Target, the PRC-barrel domain-containing protein of Pseudohalioglobus lutimaris: MYLMKKQQPVVTSITRARFPQKRKLLGLRGRQLGDVECCGIDLRSGEVKYIELTTPGQNIRIAWCRVGIDEPSGAFRLLGDAGYN

Starting antibody Fv, numbered sequentially along each chain: VH: EVQLQESGPSLVKPSQTLSLTCSVTGDSITKDYWSWIRKFPGNKLEYMGYISPSGGTRYHPSLKSRISITRDTSKNQYYLQLNSVTTEDTATYYCAREDDGYWGQGTSVTVSS VL: DIVLTQSPATLSVTPGDSVSLSCRASQSVLFLIHWYQQKSHESPRLLIKYAFQSMSGIPSRFSGSGSGTDFTLSINSVETEDFGMYFCQQILSFPETFGGGTKLEIK

Structure prediction before any mutation:
Amino acid sequence: MYLMKKQQPVVTSITRARFPQKRKLLGLRGRQLGDVECCGIDLRSGEVKYIELTTPGQNIRIAWCRVGIDEPSGAFRLLGDAGYN
Amino acid sequence: EVQLQESGPSLVKPSQTLSLTCSVTGDSITKDYWSWIRKFPGNKLEYMGYISPSGGTRYHPSLKSRISITRDTSKNQYYLQLNSVTTEDTATYYCAREDDGYWGQGTSVTVSS
Amino acid sequence: DIVLTQSPATLSVTPGDSVSLSCRASQSVLFLIHWYQQKSHESPRLLIKYAFQSMSGIPSRFSGSGSGTDFTLSINSVETEDFGMYFCQQILSFPETFGGGTKLEIK
């Protein structure tokens, strides 16, 4: 009689969290795209997985790998083509 | 109120350099990004490139070998040079700060023998 | 380059009709689309920024919607001054590109 292991369900640990202060998101040529008030955090690793751009409609999730920090202002920056300086 | 005005020749011969001037009033050209955009016959728009507040430039890849955007901050003007033109460069040329809705009137340039 | 496909190429309507103009991107541009109107012998006029933000002075009959790859400019109750060309522009990725345009004309 062959005994089969019961698979454990995969549990996601990504939790939506609100920043204490909102930050701006900047686009190409320093365009102000809007405000970021929330992000998604993997509670097991402590890694930010995405940020949420606030819009009049549905908020837009942007993967953290697409996001940099604009050091002088502390704003988020959408990483696109590297040619914006 | 920001205003832009293009000036330059309306006729250029093939293989020559197209040179255009954008005169800007109502704001300093050192405080924002300033663009050149052209509209071909048949209503196709092409973003050509920009000059940044720091004077840095970025150019459309298809134009990179023949385009130059420069400025004279004392005159509050910026310039387009497009080398080695062909009839395919026939278009209406605009200078713009288009994200804020500011466009010049456009200047029609024909490249013809 | 991100390709923007506008449809239809020509839209013939009677004043008072309501219309929708389509702009579709070859890949996601999030919400980073501008809409322009260009009448004969005029410069482009910026109508809508970031898919849905109307510029100051733009009549309320103009509105924008969409995200990702599919965007719409809506004109409720077209007026005679609305006839002309309409262009979308993506601003996510350089070179910023324009759609081929939709001509709005009187039927």

Every structure and change in binding here is computed from a model, not measured.

## Round 1

Problem: What do VH p.Tyr50Thr (CDR-H2) and VL p.Phe52Asn (CDR-L2) do together?

Solution: They are predicted to impair binding, so the starting sequence remains the working design. The rings rest against target Arg29 and Pro56, respectively. Without both, the complex cannot be modelled reliably.

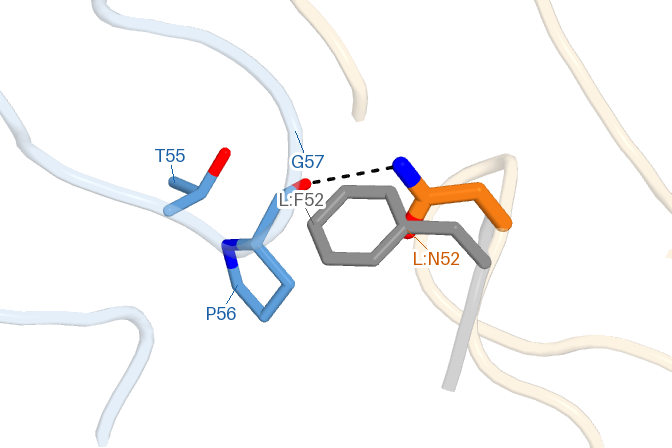
VL p.Phe52Asn near target Pro56, with the old side chain gray, the new orange and target residues blue. Throughout, dashed lines are the polar contacts of just the one model drawn; the text follows the consensus of the predictions, so the two can differ.

## Round 2

Problem: How do VH p.Ser54Arg (CDR-H2) and VL p.Leu92Arg (CDR-L3) fare?

Solution: Predicted binding is unchanged, and neither is kept. VH position 54 makes no lasting contact either way. VL Arg92 replaces a marginal leucine contact and approaches target Arg66, a like charge, without evident net cost.

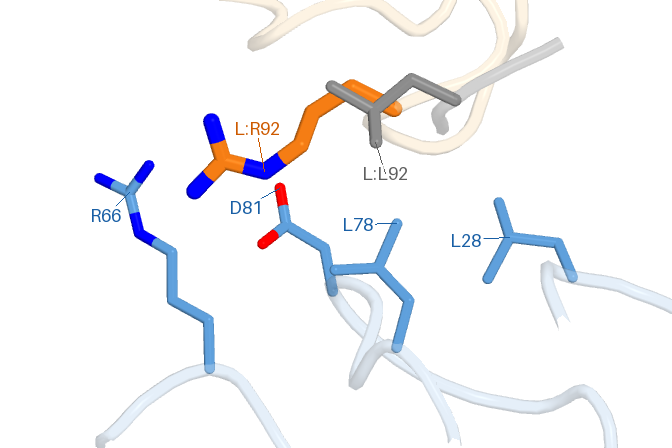
VL p.Leu92Arg with target Leu28, Arg66 and Leu78.

## Round 3

Problem: What follows from VL p.Tyr50Trp in CDR-L2?

Solution: It is predicted to be tolerated but is not adopted. Both rings lie against target Leu33, suggesting that tyrosine already covers this hydrophobic spot adequately.

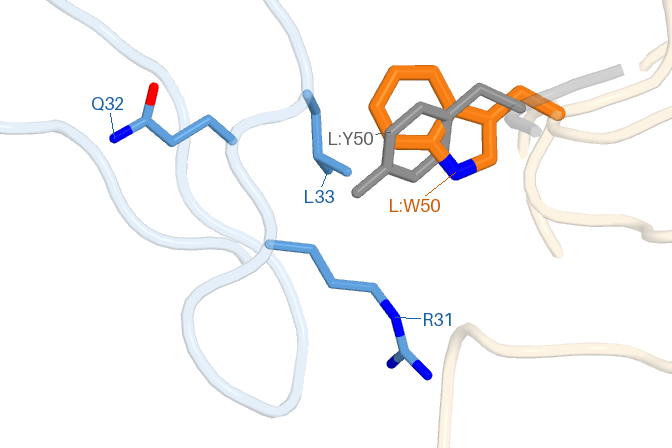
VL p.Tyr50Trp beside target Leu33.

## Round 4

Problem: How does CDR-L3 respond to VL p.Ser93Thr and p.Phe94Tyr?

Solution: Predicted binding is unchanged, and the working design stands. Thr93 touches target Asp81 without serine's hydrogen bond, and VL Glu96 loses its salt bridge to target Arg29. Tyr94 meets target Leu28 more fully than phenylalanine, perhaps compensating.

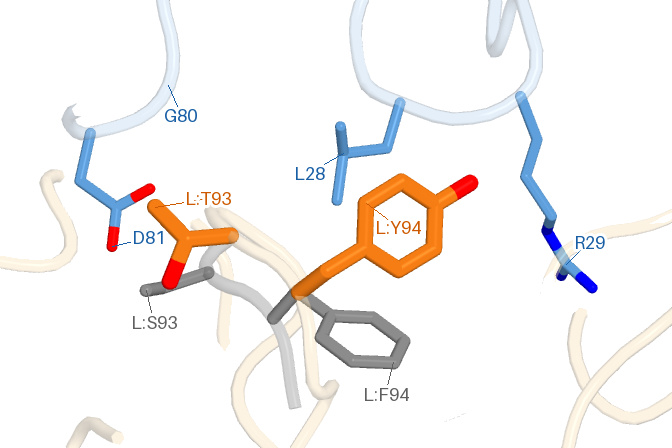
VL p.Ser93Thr and p.Phe94Tyr with target Leu28 and Asp81.

## Round 5

Problem: What does VH p.Arg58Gln do in CDR-H2?

Solution: It is predicted to be tolerated and is left out. A salt bridge to target Asp81 gives way to a hydrogen bond with the backbone of target Ala82, so the charge pair appears dispensable.

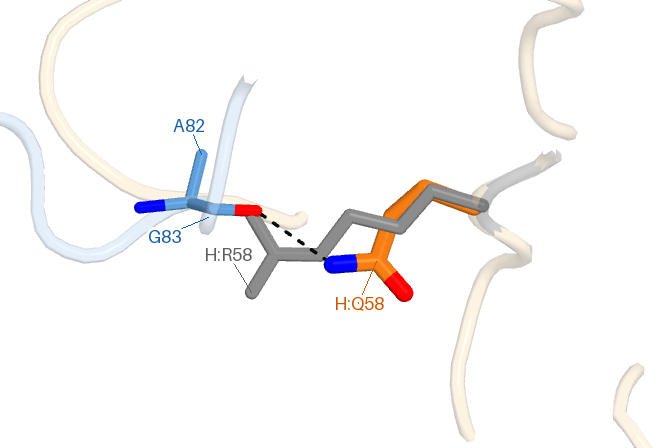
VH p.Arg58Gln near target Ala82, with the old binder overlaid on the new pose.

## Round 6

Problem: What comes of VL p.Ile91Thr in CDR-L3?

Solution: It is predicted to boost binding and joins the working design. Isoleucine lies against target Arg31, whereas threonine only grazes target Leu28. VH Asp32 and Asp100 gain salt bridges to Arg31, although VH Arg97 also nears it and some contacts with target Arg29 and Leu33 lapse. The smaller, more polar residue may free Arg31 to meet acidic partners.

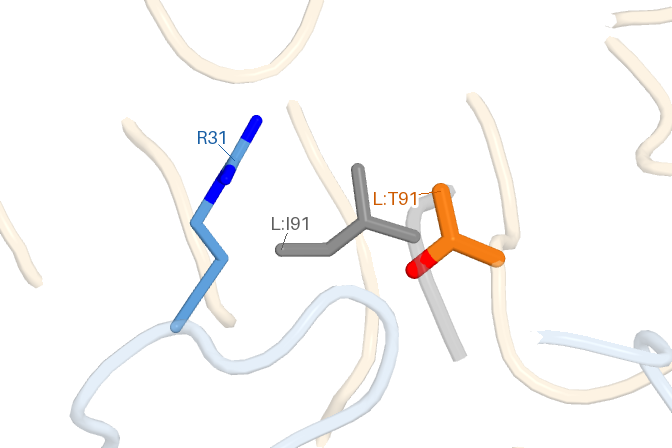
VL p.Ile91Thr beside target Arg31.

## Round 7

Problem: What happens with VH p.Asp32Arg and p.Tyr33Ile in CDR-H1?

Solution: The pair is predicted to be tolerated but is not retained. Ile33 keeps tyrosine's contact with target Arg29 and loses target Tyr84. VH positions 32 and 100 give up their salt bridges to target Arg31, but VH Glu98 forms one, possibly offsetting the loss.

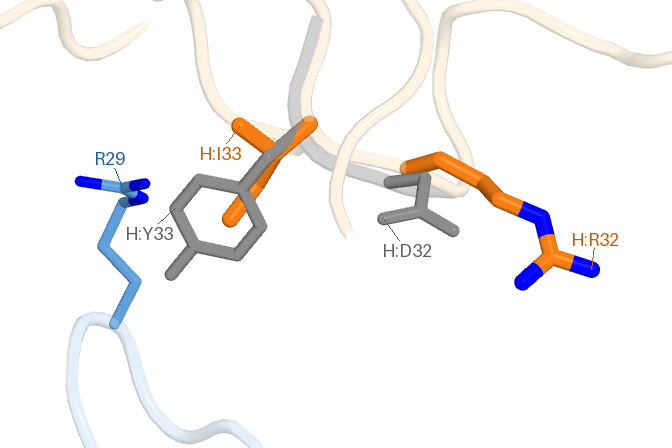
VH p.Asp32Arg and p.Tyr33Ile with target Arg29, the old binder overlaid on the new pose.

## Round 8

Problem: How does VH p.Arg97Phe in CDR-H3 fare?

Solution: It is predicted to destabilize the complex and is dropped. A like charge near target Arg31 disappears, but phenylalanine finds no stable partner, the pose shifts, and VH Asp32 and Asp100 lose their bridges to Arg31. Arg97 may help position those loops.

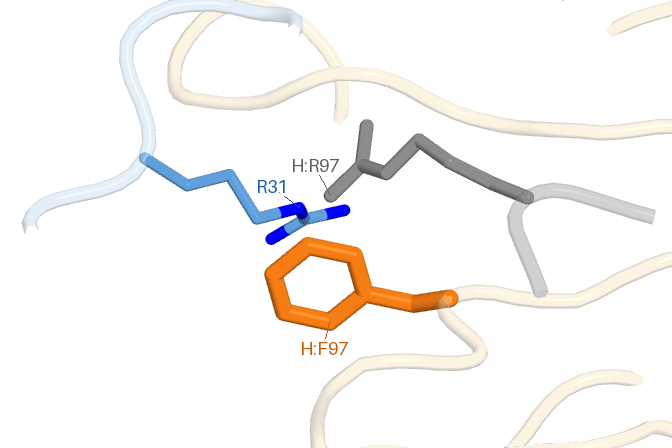
VH p.Arg97Phe near target Arg31.

## Round 9

Problem: What does VH p.Asp99Arg do in CDR-H3?

Solution: Predicted binding is unchanged, and Asp99 stays. Aspartate forms salt bridges with target Arg29 and Arg31, while arginine engages neither. VH Glu98 picks up Arg31, which may cushion the charge reversal.

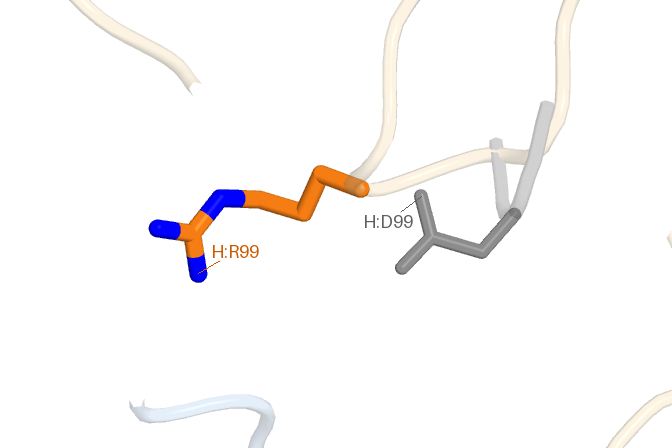
VH p.Asp99Arg, with the old binder overlaid on the new pose and no target residue close enough to draw.

## Round 10

Problem: What about VH p.Asp99Pro?

Solution: It is predicted to diminish binding and is set aside. Proline touches target Arg31 but cannot form aspartate's salt bridges, and VH Glu98 gains only a backbone hydrogen bond to Arg31. Since arginine is tolerated here, loop rigidity may matter more than the lost charge.

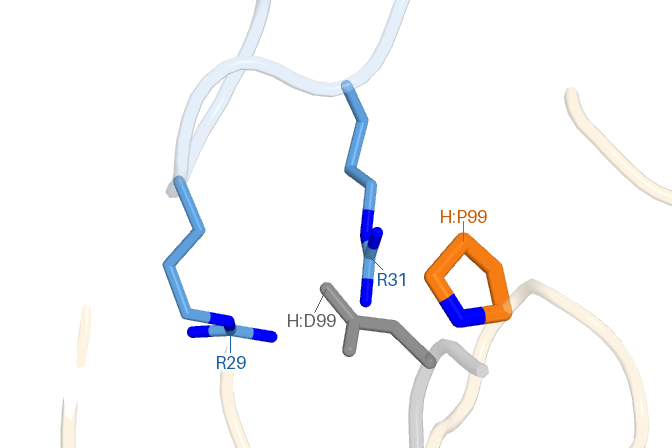
VH p.Asp99Pro with target Arg29 and Arg31.

## Round 11

Problem: How do VH p.Asp99Asn and VL p.Phe94Val combine?

Solution: They are predicted to be severely damaging and are discarded. The edits remove an acid facing target Arg29 and Arg31 and a ring touching target Ala82. No dependable pose emerges, so the cause remains unclear.

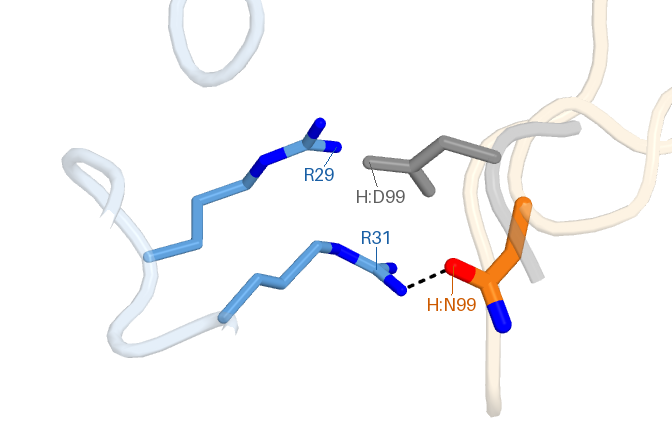
VH p.Asp99Asn with target Arg29 and Arg31.

## Round 12

Problem: What results from VH p.Asp32Arg with VH p.Glu98Asp in CDR-H3?

Solution: Predicted binding is improved, and both enter the working design. Glu98 bridges only to target Arg29, whereas Asp98 also engages Arg31. Arg32 forfeits aspartate's bridge to Arg31, and VH Asp99 loses Arg29. The shorter acid may fit the arginine pair better, though it is never tried alone.

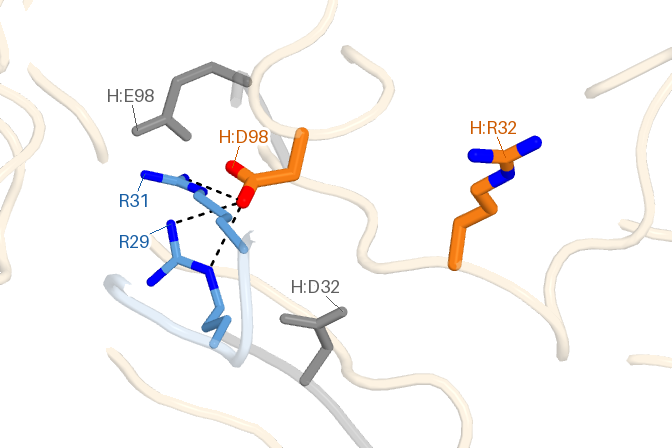
VH p.Asp32Arg and p.Glu98Asp with target Arg29 and Arg31.

## Round 13

Problem: What do VL p.Phe52Tyr and p.Thr91Ile bring?

Solution: Predicted binding is reduced, so neither stays. Tyr52 keeps phenylalanine's contact with target Gln58 but loses Ile60. Ile91, like threonine, only brushes target Leu28. Undoing round 6 plausibly contributes, but the effects cannot be separated.

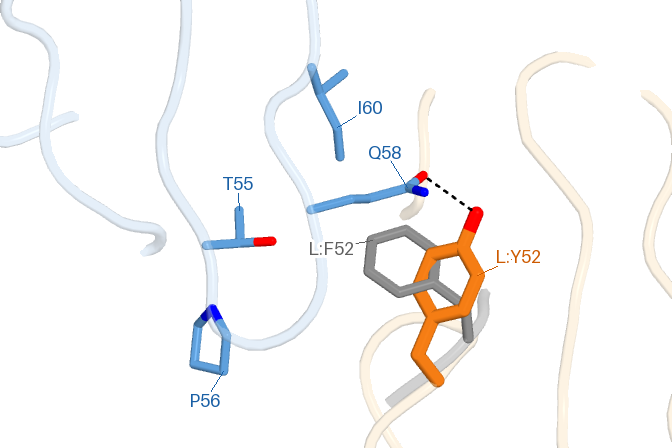
VL p.Phe52Tyr with target Gln58 and Ile60.

## Round 14

Problem: How do VL p.Leu32Glu (CDR-L1) and p.Phe94Leu fare?

Solution: They are predicted to impair binding sharply and are not kept. Leu32 sits against target Leu78, while Phe94 skims target Leu28 and Arg29. The new pose is uncertain, but a charge probably suits the hydrophobic surface around Leu78 poorly.

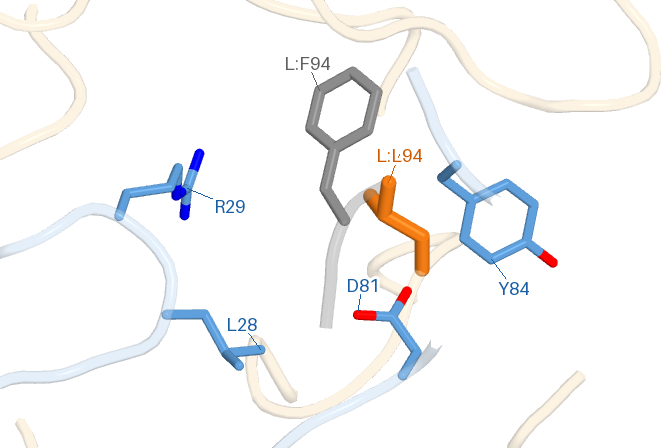
VL p.Phe94Leu with target Leu28 and Arg29.

## Round 15

Problem: What follows from VL p.Leu32Ala and p.Gln53Trp (CDR-L2)?

Solution: The pair is predicted to destabilize the complex greatly and is dropped. Ala32 loses target Leu78. Trp53 adds target Thr55 to glutamine's contact with Pro56, while VL Phe52 loses target Gln58. Alongside round 14, this suggests that Leu32 matters, although both rounds carry a second edit.

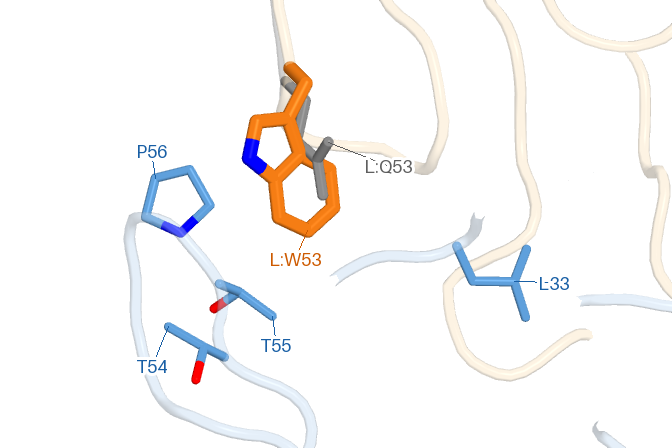
VL p.Gln53Trp with target Thr55 and Pro56, the old binder overlaid on the new pose.

## Round 16

Problem: What happens with VL p.Leu30Ile (CDR-L1) and p.Phe52Asn?

Solution: They are predicted to be advantageous and are carried forward. Ile30 keeps leucine's contacts with target Arg66 and Leu78 and adds Ile62. Asn52 trades contacts with target Gln58 and Ile60 for a hydrogen bond to the Gly57 backbone, a natural partner for an amide. Either edit could be responsible. Asn52 also appears in round 1, so that loss may reflect its companion edit or the earlier background.

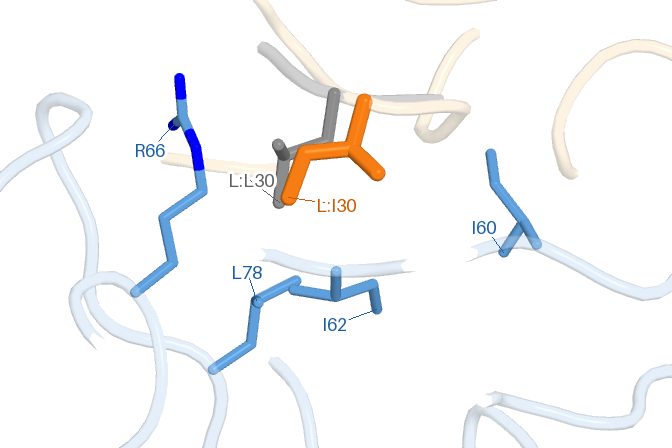
VL p.Leu30Ile with target Ile62, Arg66 and Leu78.

## Round 17

Problem: What does VL p.Gln27His do in CDR-L1?

Solution: Predicted binding is unchanged, and Gln27 stays. Glutamine only grazes target Asp81 and Ala82, and histidine makes no persistent contact, as fits a peripheral position.

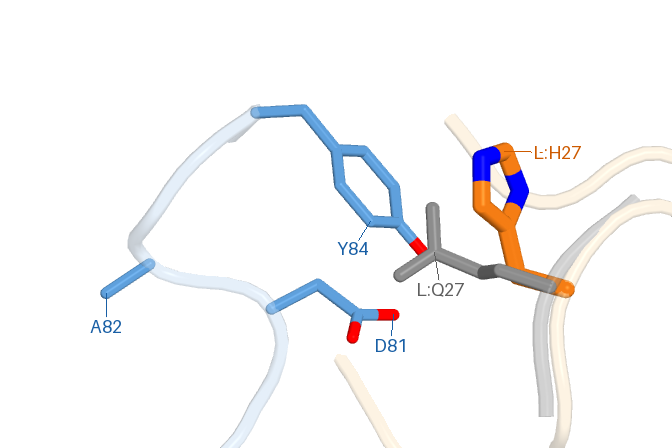
VL p.Gln27His near target Asp81 and Ala82.

## What the target wants

The best design comes from round 16 and carries VH p.Asp32Arg and p.Glu98Asp with VL p.Leu30Ile, p.Phe52Asn and p.Ile91Thr. Its interface is modelled with confidence, and predicted binding is greatly improved over the start.

Final design: VH: EVQLQESGPSLVKPSQTLSLTCSVTGDSITKRYWSWIRKFPGNKLEYMGYISPSGGTRYHPSLKSRISITRDTSKNQYYLQLNSVTTEDTATYYCARDDDGYWGQGTSVTVSS VL: DIVLTQSPATLSVTPGDSVSLSCRASQSVIFLIHWYQQKSHESPRLLIKYANQSMSGIPSRFSGSGSGTDFTLSINSVETEDFGMYFCQQTLSFPETFGGGTKLEIK

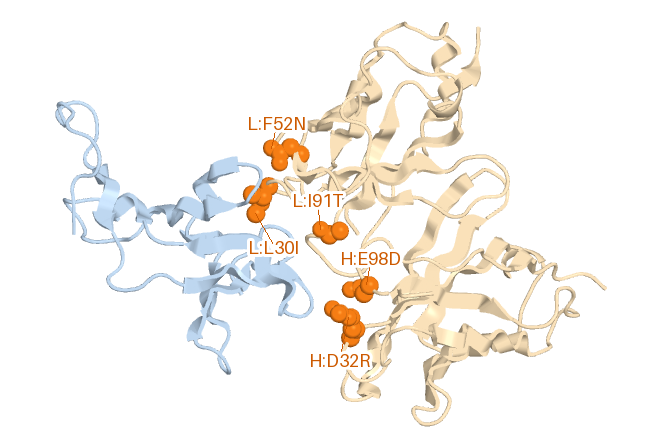
The final complex, with the target pale blue, the binder pale orange and side chains that differ from the start as orange spheres.

The predictions favor acids facing target Arg29 and Arg31, chiefly VH Asp98 and VL Glu96, supported by VH Asp99. VH Tyr33, Tyr47 and Tyr50 surround Arg29, and threonine is preferred to isoleucine at nearby VL position 91.

They also favor nonpolar cover for target Leu33, Leu53, Ile60, Ile62 and Leu78, supplied by VL Ile30, Phe31, Leu32 and Tyr50, with an aromatic ring at VL position 94 against target Leu28. At the edges, polar VL Asn52 and Ser93 hydrogen-bond to target Gly57 and Asp81.

The models argue against phenylalanine at VH position 97 and proline at VH position 99. On the weaker evidence of paired edits, they also discourage shrinking or charging VL Leu32 and removing the ring of VL Phe94 or VH Tyr50.